How does a small protein grip a surface where greasy side chains lie beside an exposed strand edge and polar loops? It has to cover the hydrocarbon while offering partners to the polar groups it takes away from water. That is the problem at this site on the lectin-like protein At1g53070 from Arabidopsis thaliana.

Here is the target: YKFKFDYFGNGTDPISFHGDAEYGPDTDGKSRSGAIALTRDNIPFSHGRAIFTTPITFKPNASALYPFKTSFTFSITPKTNPNQGHGLAFIVVPSNQNDAGSGLGYLSLLNRTNNGNPNNHLFAVEFDVFQDKSLGDMNDNHVGIDINSVDSVVSVKSGYWVMTRSGWLFKDLKLSSGDRYKAWIEYNNNYKVVSVTIGLAHLKKPNRPLIEAKFDLSKVIHEVMYTGFAGSMGRGVERHEIWDWTFQN

And here is our starting minibinder, 66 residues long: LKVEQIGEGAYQAKNPVIEVTVRQYEGAVKVAILDKATNVADLGYFVVKNEEQKEKIKEKALEIAA

Co-folded model of the target and the binder:
Amino acid sequence: YKFKFDYFGNGTDPISFHGDAEYGPDTDGKSRSGAIALTRDNIPFSHGRAIFTTPITFKPNASALYPFKTSFTFSITPKTNPNQGHGLAFIVVPSNQNDAGSGLGYLSLLNRTNNGNPNNHLFAVEFDVFQDKSLGDMNDNHVGIDINSVDSVVSVKSGYWVMTRSGWLFKDLKLSSGDRYKAWIEYNNNYKVVSVTIGLAHLKKPNRPLIEAKFDLSKVIHEVMYTGFAGSMGRGVERHEIWDWTFQN
Amino acid sequence: LKVEQIGEGAYQAKNPVIEVTVRQYEGAVKVAILDKATNVADLGYFVVKNEEQKEKIKEKALEIAA
Repeated sequence: YKFKFDYFGNGTDPISFHGDAEYGPDTDGKSRSGAIALTRDNIPFSHGRAIFTTPITFKPNASALYPFKTSFTFSITPKTNPNQGHGLAFIVVPSNQNDAGSGLGYLSLLNRTNNGNPNNHLFAVEFDVFQDKSLGDMNDNHVGIDINSVDSVVSVKSGYWVMTRSGWLFKDLKLSSGDRYKAWIEYNNNYKVVSVTIGLAHLKKPNRPLIEAKFDLSKVIHEVMYTGFAGSMGRGVERHEIWDWTFQN
Repeated sequence: LKVEQIGEGAYQAKNPVIEVTVRQYEGAVKVAILDKATNVADLGYFVVKNEEQKEKIKEKALEIAA
């Protein structure tokens, strides 16, 4: 299965919006930017989800999981100083209905009562710009892999690798810069590896992933799931925008 | 071996090569073994029924950093 959005705001887009998510206004407030906005500047502690409306078959049978690839361009643009927003995530969830997700550090995904429940069947990659020590966040600029909870099972500093004459160089990447970045998330079922790569939106994919995580996603993902994005503001105001999206499995 | 509590039900142990993180929930324990130089991780997710199972998994996981 495969889909591609070069931009958003076509009146026939198969995207369902939940909570505060909407087709993003341009900076002038009069026209659409071509992005999905996961949160709204004028709603305190805004949070929301945007979900591809077609359920996707992830498993040909109960014991196998299709390999999958997704990529998207995103930006996190602070509007207050100091910024105390939270961030956004790519999500794979069992339902396209959102009736239980909380804001803040829960990123519109989970809440205090269901965080970590084995029955959540949540896979996510979060791009987090706030250190929530009660959730065990490592810093205020990290990328994490979430399994059934929003406190990431693994989390690393945001950045990308560049090969130089002296070897690999790590380039820090500030998620809340307002710049457009691209993320690539891939699952290889032969090796049971999730790979997450981030980089500058106008440059080609870095050759080395930011994270490689050995985990059998068939233990979390159902045969049929929904995929999309979630985002949350904190006390500060920030925009969480998705500019394009490609998925295939 | 030095074990730090990094949050409620969250524990971490490190050596020069790896970082082991354990997170405990009511019905599950999550484990990550992160190679700090490469950001390659090995992840475990364990469904558990009681505090004894949680503590056993935590103890075995954190010993990996020893």

Every structure and every effect on binding here is predicted, not measured.

The binder's fifth strand pairs with the backbone of target Glu212 and Lys214, while its sheet covers target Val153, Val154, Val156 and Phe215. Each design mutates the best binder so far, the incumbent. Mutations always belong to the binder, and the residues they touch to the target.

## Design 1

We begin with Thr38Tyr and Tyr45Val. Thr38 grazes target Arg208, while Tyr45, on strand five, lies against Pro118, Ile147 and Phe215 and hydrogen-bonds to Asn148. The design ranks far worse. No reliable pose emerges, perhaps because valine cannot replace the ring, though either mutation could be responsible.

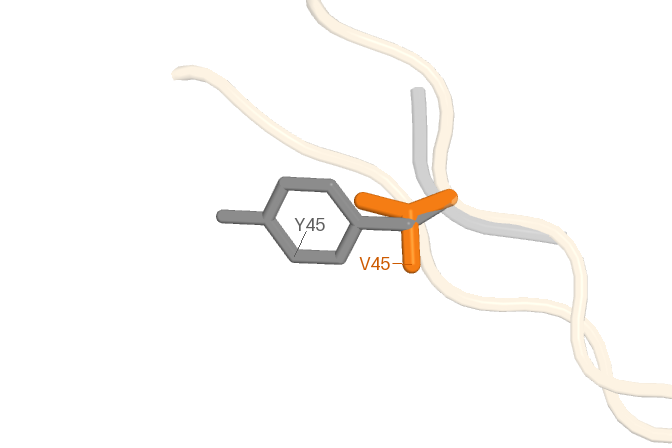
Tyr45Val, old binder overlaid on the new pose, with the old side chain gray, the new orange, and no target residue (otherwise blue) in range. The close-ups each come from a single predicted structure, whose polar contacts are dashed; the description keeps to bonds found in a majority of the models.

## Design 2

Next come Tyr25Asn, Ala41Asn and Tyr45Leu. Loop residue Tyr25 hydrogen-bonds to target Ser149 and Asp151, Ala41 pairs with the strand edge, and Tyr45 covers Phe215. Together they are expected to reduce affinity greatly. The binder has no convincing placement, plausibly from losing both tyrosines.

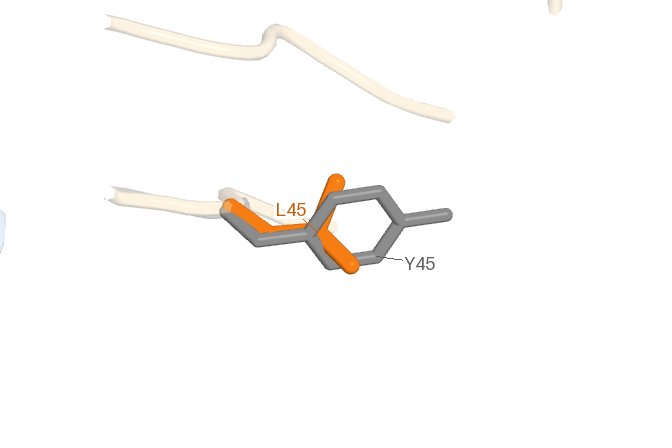
Tyr45Leu, old binder overlaid on the new pose, with no target residue in range.

## Design 3

Now take Lys30Trp and Ala41Arg. Lys30, on strand four, hydrogen-bonds to target Ser149 and the backbone of Ile147 and Asp151; Ala41 touches Val154. The ranking hardly moves. In a shifted pose, Trp30 meets Ile147, Val153 and Phe215, and Arg41 keeps the strand pairing. New packing may offset lost hydrogen bonds.

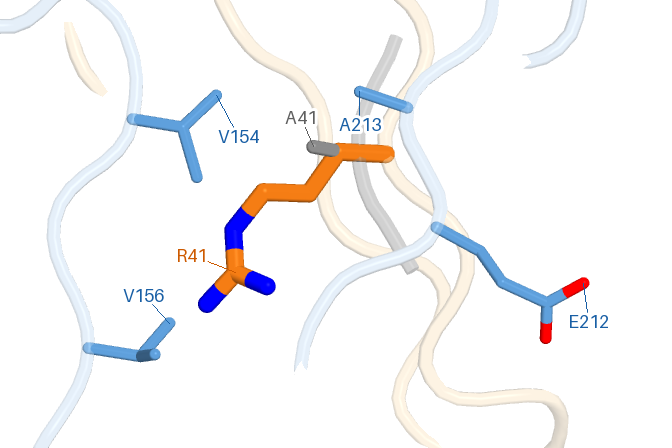
Ala41Arg beside target Val154, Val156, Glu212 and Ala213.

## Design 4

Arg23Leu comes with Gly27Trp. Arg23, on strand three, forms a salt bridge with target Asp151, and Gly27 brushes Pro118. This ranks about level with the incumbent. Yet the pose differs: Leu23 touches target Ile43, and Trp27 finds no lasting partner. We therefore learn little about the original site.

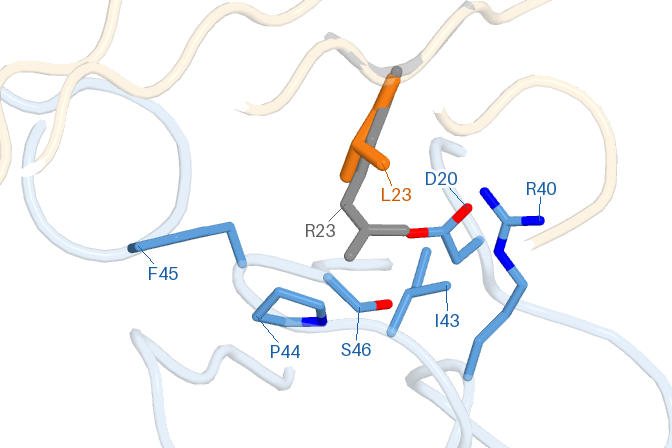
Arg23Leu, old binder overlaid on the new pose, near target Ile43, Pro44 and Phe45.

## Design 5

Asn39Tyr and Leu43Trp both alter strand five. Asn39 hydrogen-bonds to the backbone of target Leu210; Leu43 nestles among Val153, Val154, Ala213 and Phe215. The pair ranks far worse, with no dependable pose. Crowding by the larger rings is a reasonable guess.

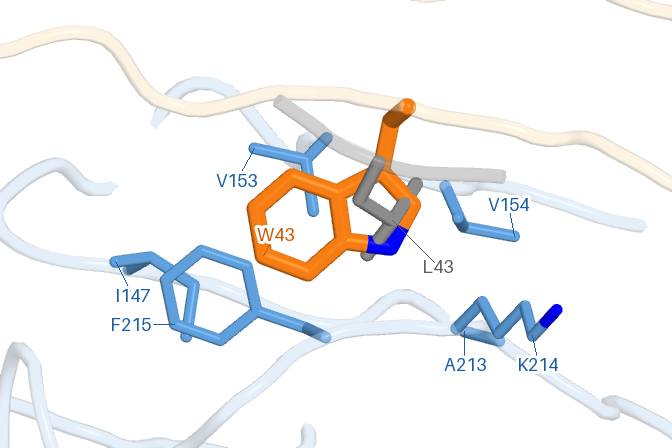
Leu43Trp among target Val153, Val154, Ala213 and Phe215.

## Design 6

Ile6Asp changes a first-strand residue that skims target Lys133 and Gly136. It is expected to reduce affinity. Asp6 still skims Gly136, but binder Arg23 loses hydrogen bonds and binder Glu8 approaches target Asp151, so charge repulsion may contribute.

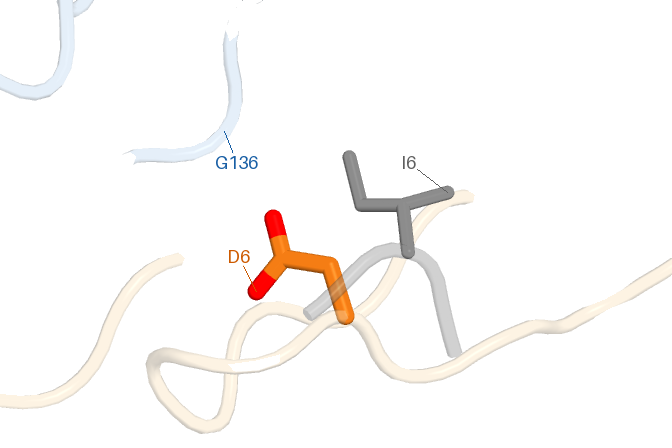
Ile6Asp beside target Gly136.

## Design 7

Asp42Glu lengthens a fifth-strand side chain that just reaches target Lys214. It ranks slightly better and becomes the incumbent. Glu42 touches Lys214 just as lightly, while binder Ala41 trades Val154 for Ala213. These contacts do not explain the small gain.

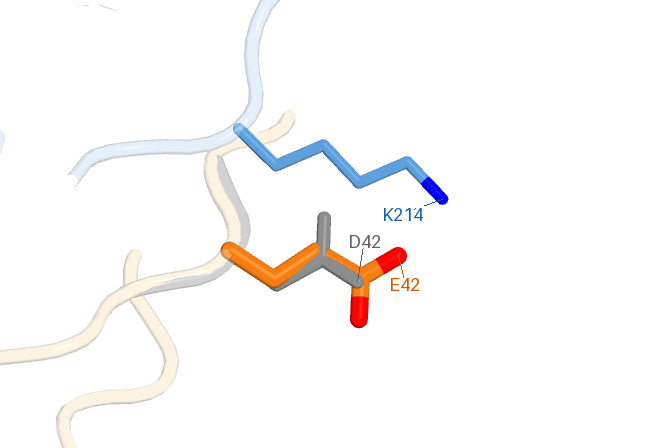
Asp42Glu beside target Lys214.

## Design 8

Consider Tyr25Ser with Leu34Tyr. Tyr25 rests on target Gly116, Ser149 and Asp151; Leu34, on strand four, covers Val154 and Val156. The result ranks far worse and has no settled pose. Serine may be too short to do tyrosine's work.

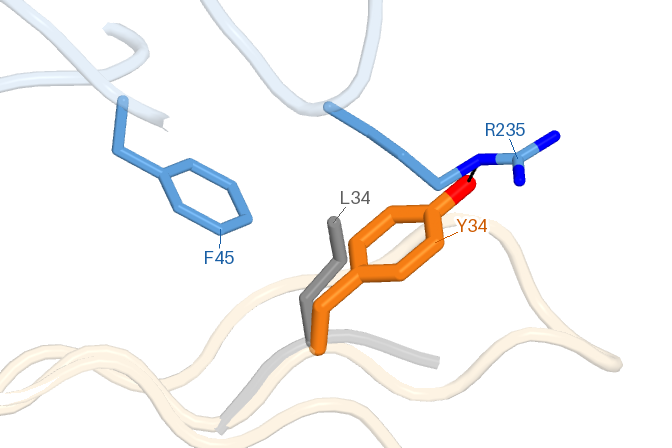
Leu34Tyr, old binder overlaid on the new pose, near target Phe45 and Arg235.

## Design 9

Here we have Tyr25Phe, Gly27Tyr and Lys30Ser. Tyr25 and Lys30 both hydrogen-bond to target Ser149 and Asp151, and Gly27 lies by Pro118. Predicted affinity is essentially unchanged. Phe25 contacts Asn115, Gly116 and Ser149, Tyr27 covers Pro118, and Ser30 touches Val153. Added packing may compensate for the missing polar contacts.

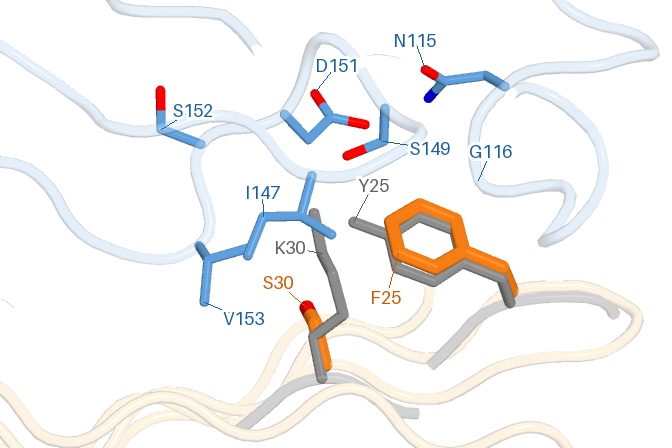
Tyr25Phe and Lys30Ser with target Asn115, Gly116, Ser149, Asp151 and Val153.

## Design 10

Asn39Met replaces the amide that bonds to target Leu210, and Tyr45His replaces the ring against Ile147 and Phe215. This is expected to reduce affinity sharply. The pose is uncertain; possibly both ends of the binder's paired strand lose their hold.

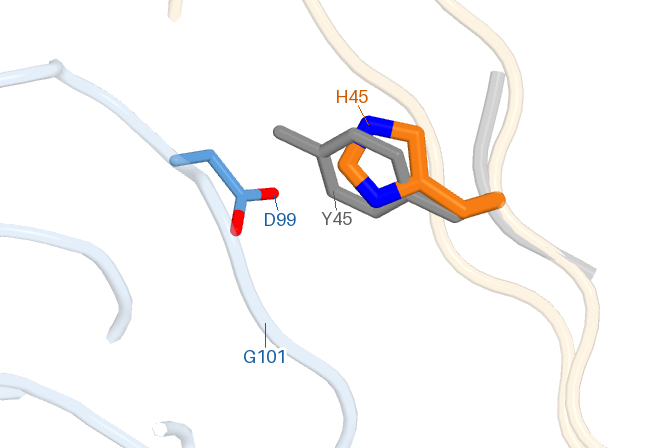
Tyr45His, old binder overlaid on the new pose, near target Asp99 and Gly101.

## Design 11

Val40His, Ala41Asp and Glu42Gln change the stretch running along target Glu212 and Lys214. The design ranks far worse and cannot be placed reliably. Aspartate near Glu212 could be unfavorable, but we cannot separate the mutations.

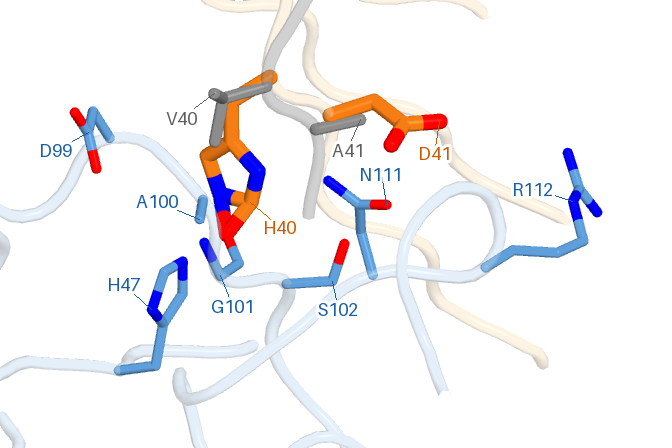
Ala41Asp and Val40His, old binder overlaid on the new pose, near target His47, Asp99 and Arg112.

## Design 12

Tyr25Phe alone removes the hydroxyl from the residue bonding to target Ser149 and Asp151. It ranks far worse, leaving no trustworthy pose. The hydroxyl seems important here, although design 9 shows that accompanying mutations can make its loss tolerable.

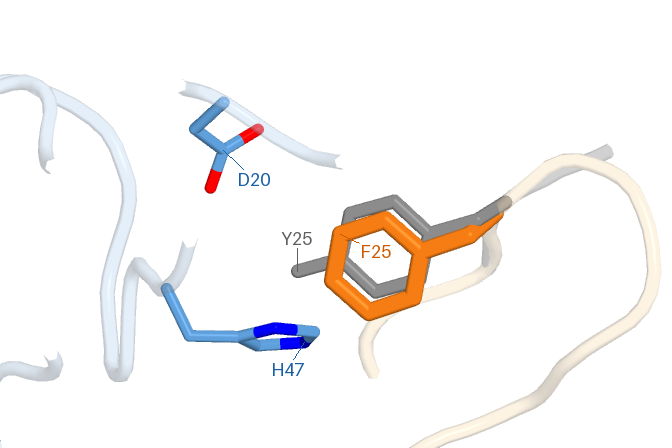
Tyr25Phe, old binder overlaid on the new pose, near target Asp20 and His47.

## Design 13

Ala32Leu and Leu34His alter fourth-strand residues covering target Val153, Val154 and Val156. They are expected to reduce affinity substantially. Without a credible pose, we can only suspect excess bulk at 32 or polarity at 34.

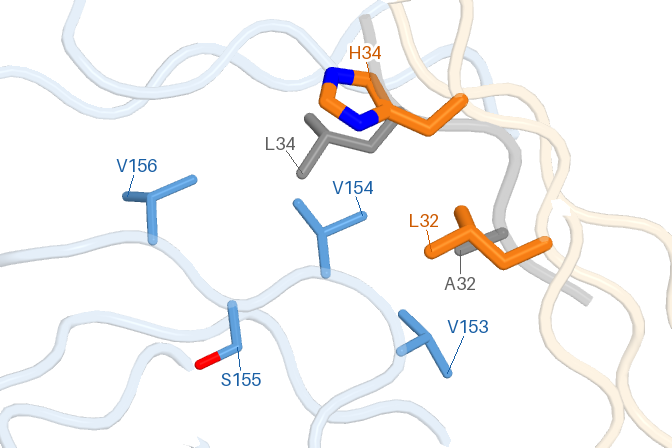
Ala32Leu and Leu34His facing target Val153 through Val156.

## Design 14

Gly27Lys and Lys30Thr accompany the reversion Glu42Asp. Gly27 and Glu42 lightly touch target Pro118 and Lys214, respectively, while Lys30 bonds to Ser149. This ranks far worse, with no clear placement. Lysine may suit the binder's loop poorly, but its effect is not isolated.

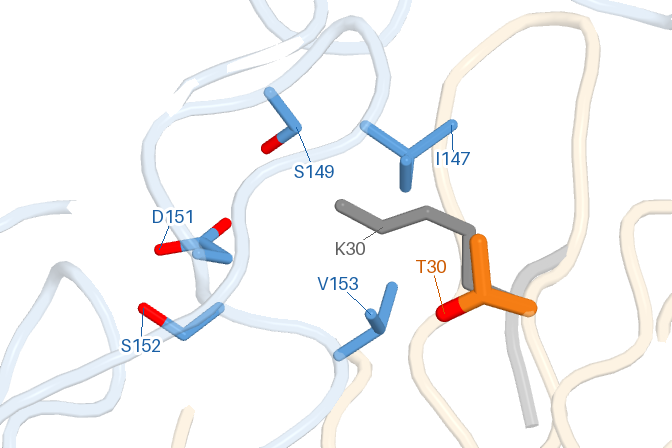
Lys30Thr with target Ile147, Ser149, Asp151 and Val153.

## Design 15

Lys30Thr now pairs with Gly7Ala. Gly7, on strand one, grazes target Lys133; Lys30 makes its hydrogen bonds beside Val153. The design ranks far better, and both mutations carry forward. Ala7 packs against Leu135, and Thr30 retains only Val153. Both replacements favor strands more than their predecessors, which may steady the sheet, but neither earns the credit alone.

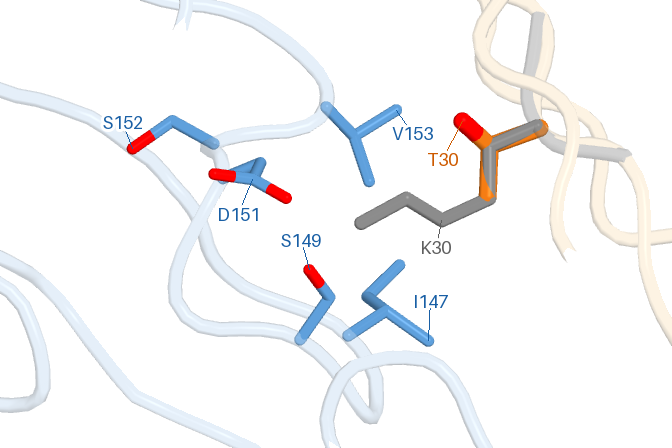
Lys30Thr beside target Ile147, Ser149, Asp151 and Val153.

## Design 16

We turn to Gly27Tyr, Ala37Glu and Glu59Arg. Gly27 brushes target Pro118, Ala37 skims Trp161 and Arg208, and helical Glu59 has no persistent contact. The combination is expected to enhance affinity and becomes the incumbent. Binder Tyr27 and Val47 now rest on Pro118, while Glu37 and Arg59 gain no contacts. Covering proline is a plausible explanation, though charge effects remain possible.

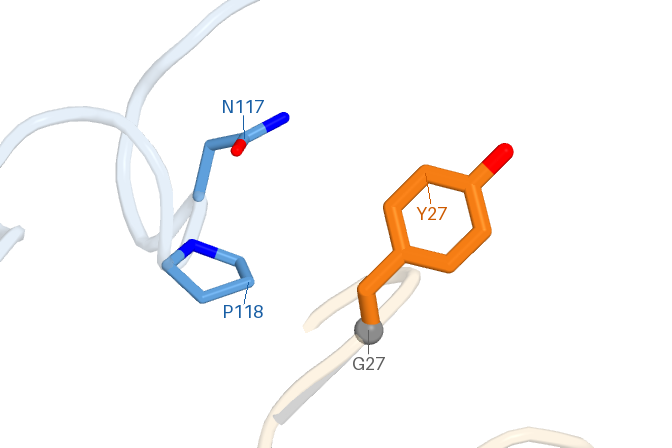
Gly27Tyr beside target Asn117 and Pro118.

## Design 17

Leu34Tyr alone replaces the leucine over target Val154 and Val156. It ranks about the same, so the incumbent stays. Tyr34 keeps both contacts and adds Ile211, while binder Tyr25 loses its bond to Asp151, perhaps an even trade. This tolerance points toward Tyr25Ser as the trouble in design 8, although the background differs.

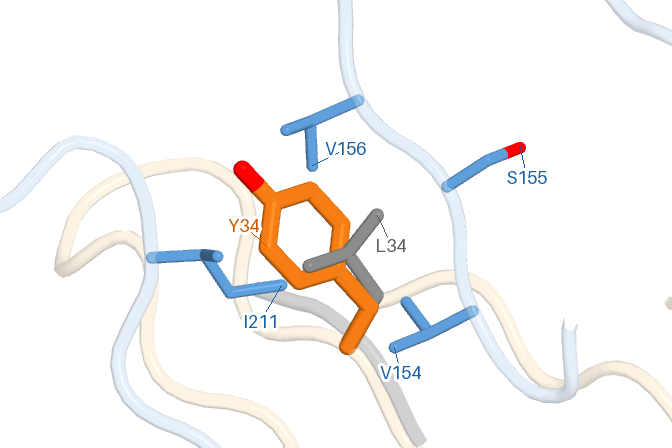
Leu34Tyr with target Val154, Val156 and Ile211.

## What the target wants

The best overall is design 16, which ranks far better than the start and has a confidently predicted interface. It carries Gly7Ala, Gly27Tyr, Lys30Thr, Ala37Glu, Asp42Glu and Glu59Arg.

Here is its sequence: LKVEQIAEGAYQAKNPVIEVTVRQYEYAVTVAILDKETNVAELGYFVVKNEEQKEKIKRKALEIAA

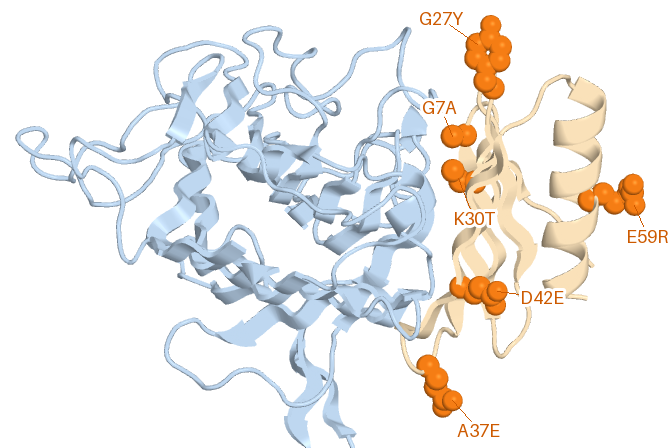
The final complex, target pale blue and binder pale orange, with side chains that differ from the start as orange spheres.

The predictions favor a binder whose residues 39, 41 and 43 pair with the backbone of target Glu212 and Lys214. Beside them, small Ala32, leucine or tyrosine at 34, and Leu43 cover the target's valines. Binder Tyr25 and Tyr45 combine ring packing with hydrogen bonds to the target's loops. Around this core, the favored additions are Ala7 against target Leu135 together with Thr30 against Val153, and the combination that puts Tyr27 on Pro118.

The predictions argue against aspartate at binder position 6 and against removing the Tyr25 hydroxyl on its own. They also disfavor combinations that replace Tyr45 or Asn39, enlarge Ala32 or Leu43, or put an acid at 41, although individual blame there remains uncertain.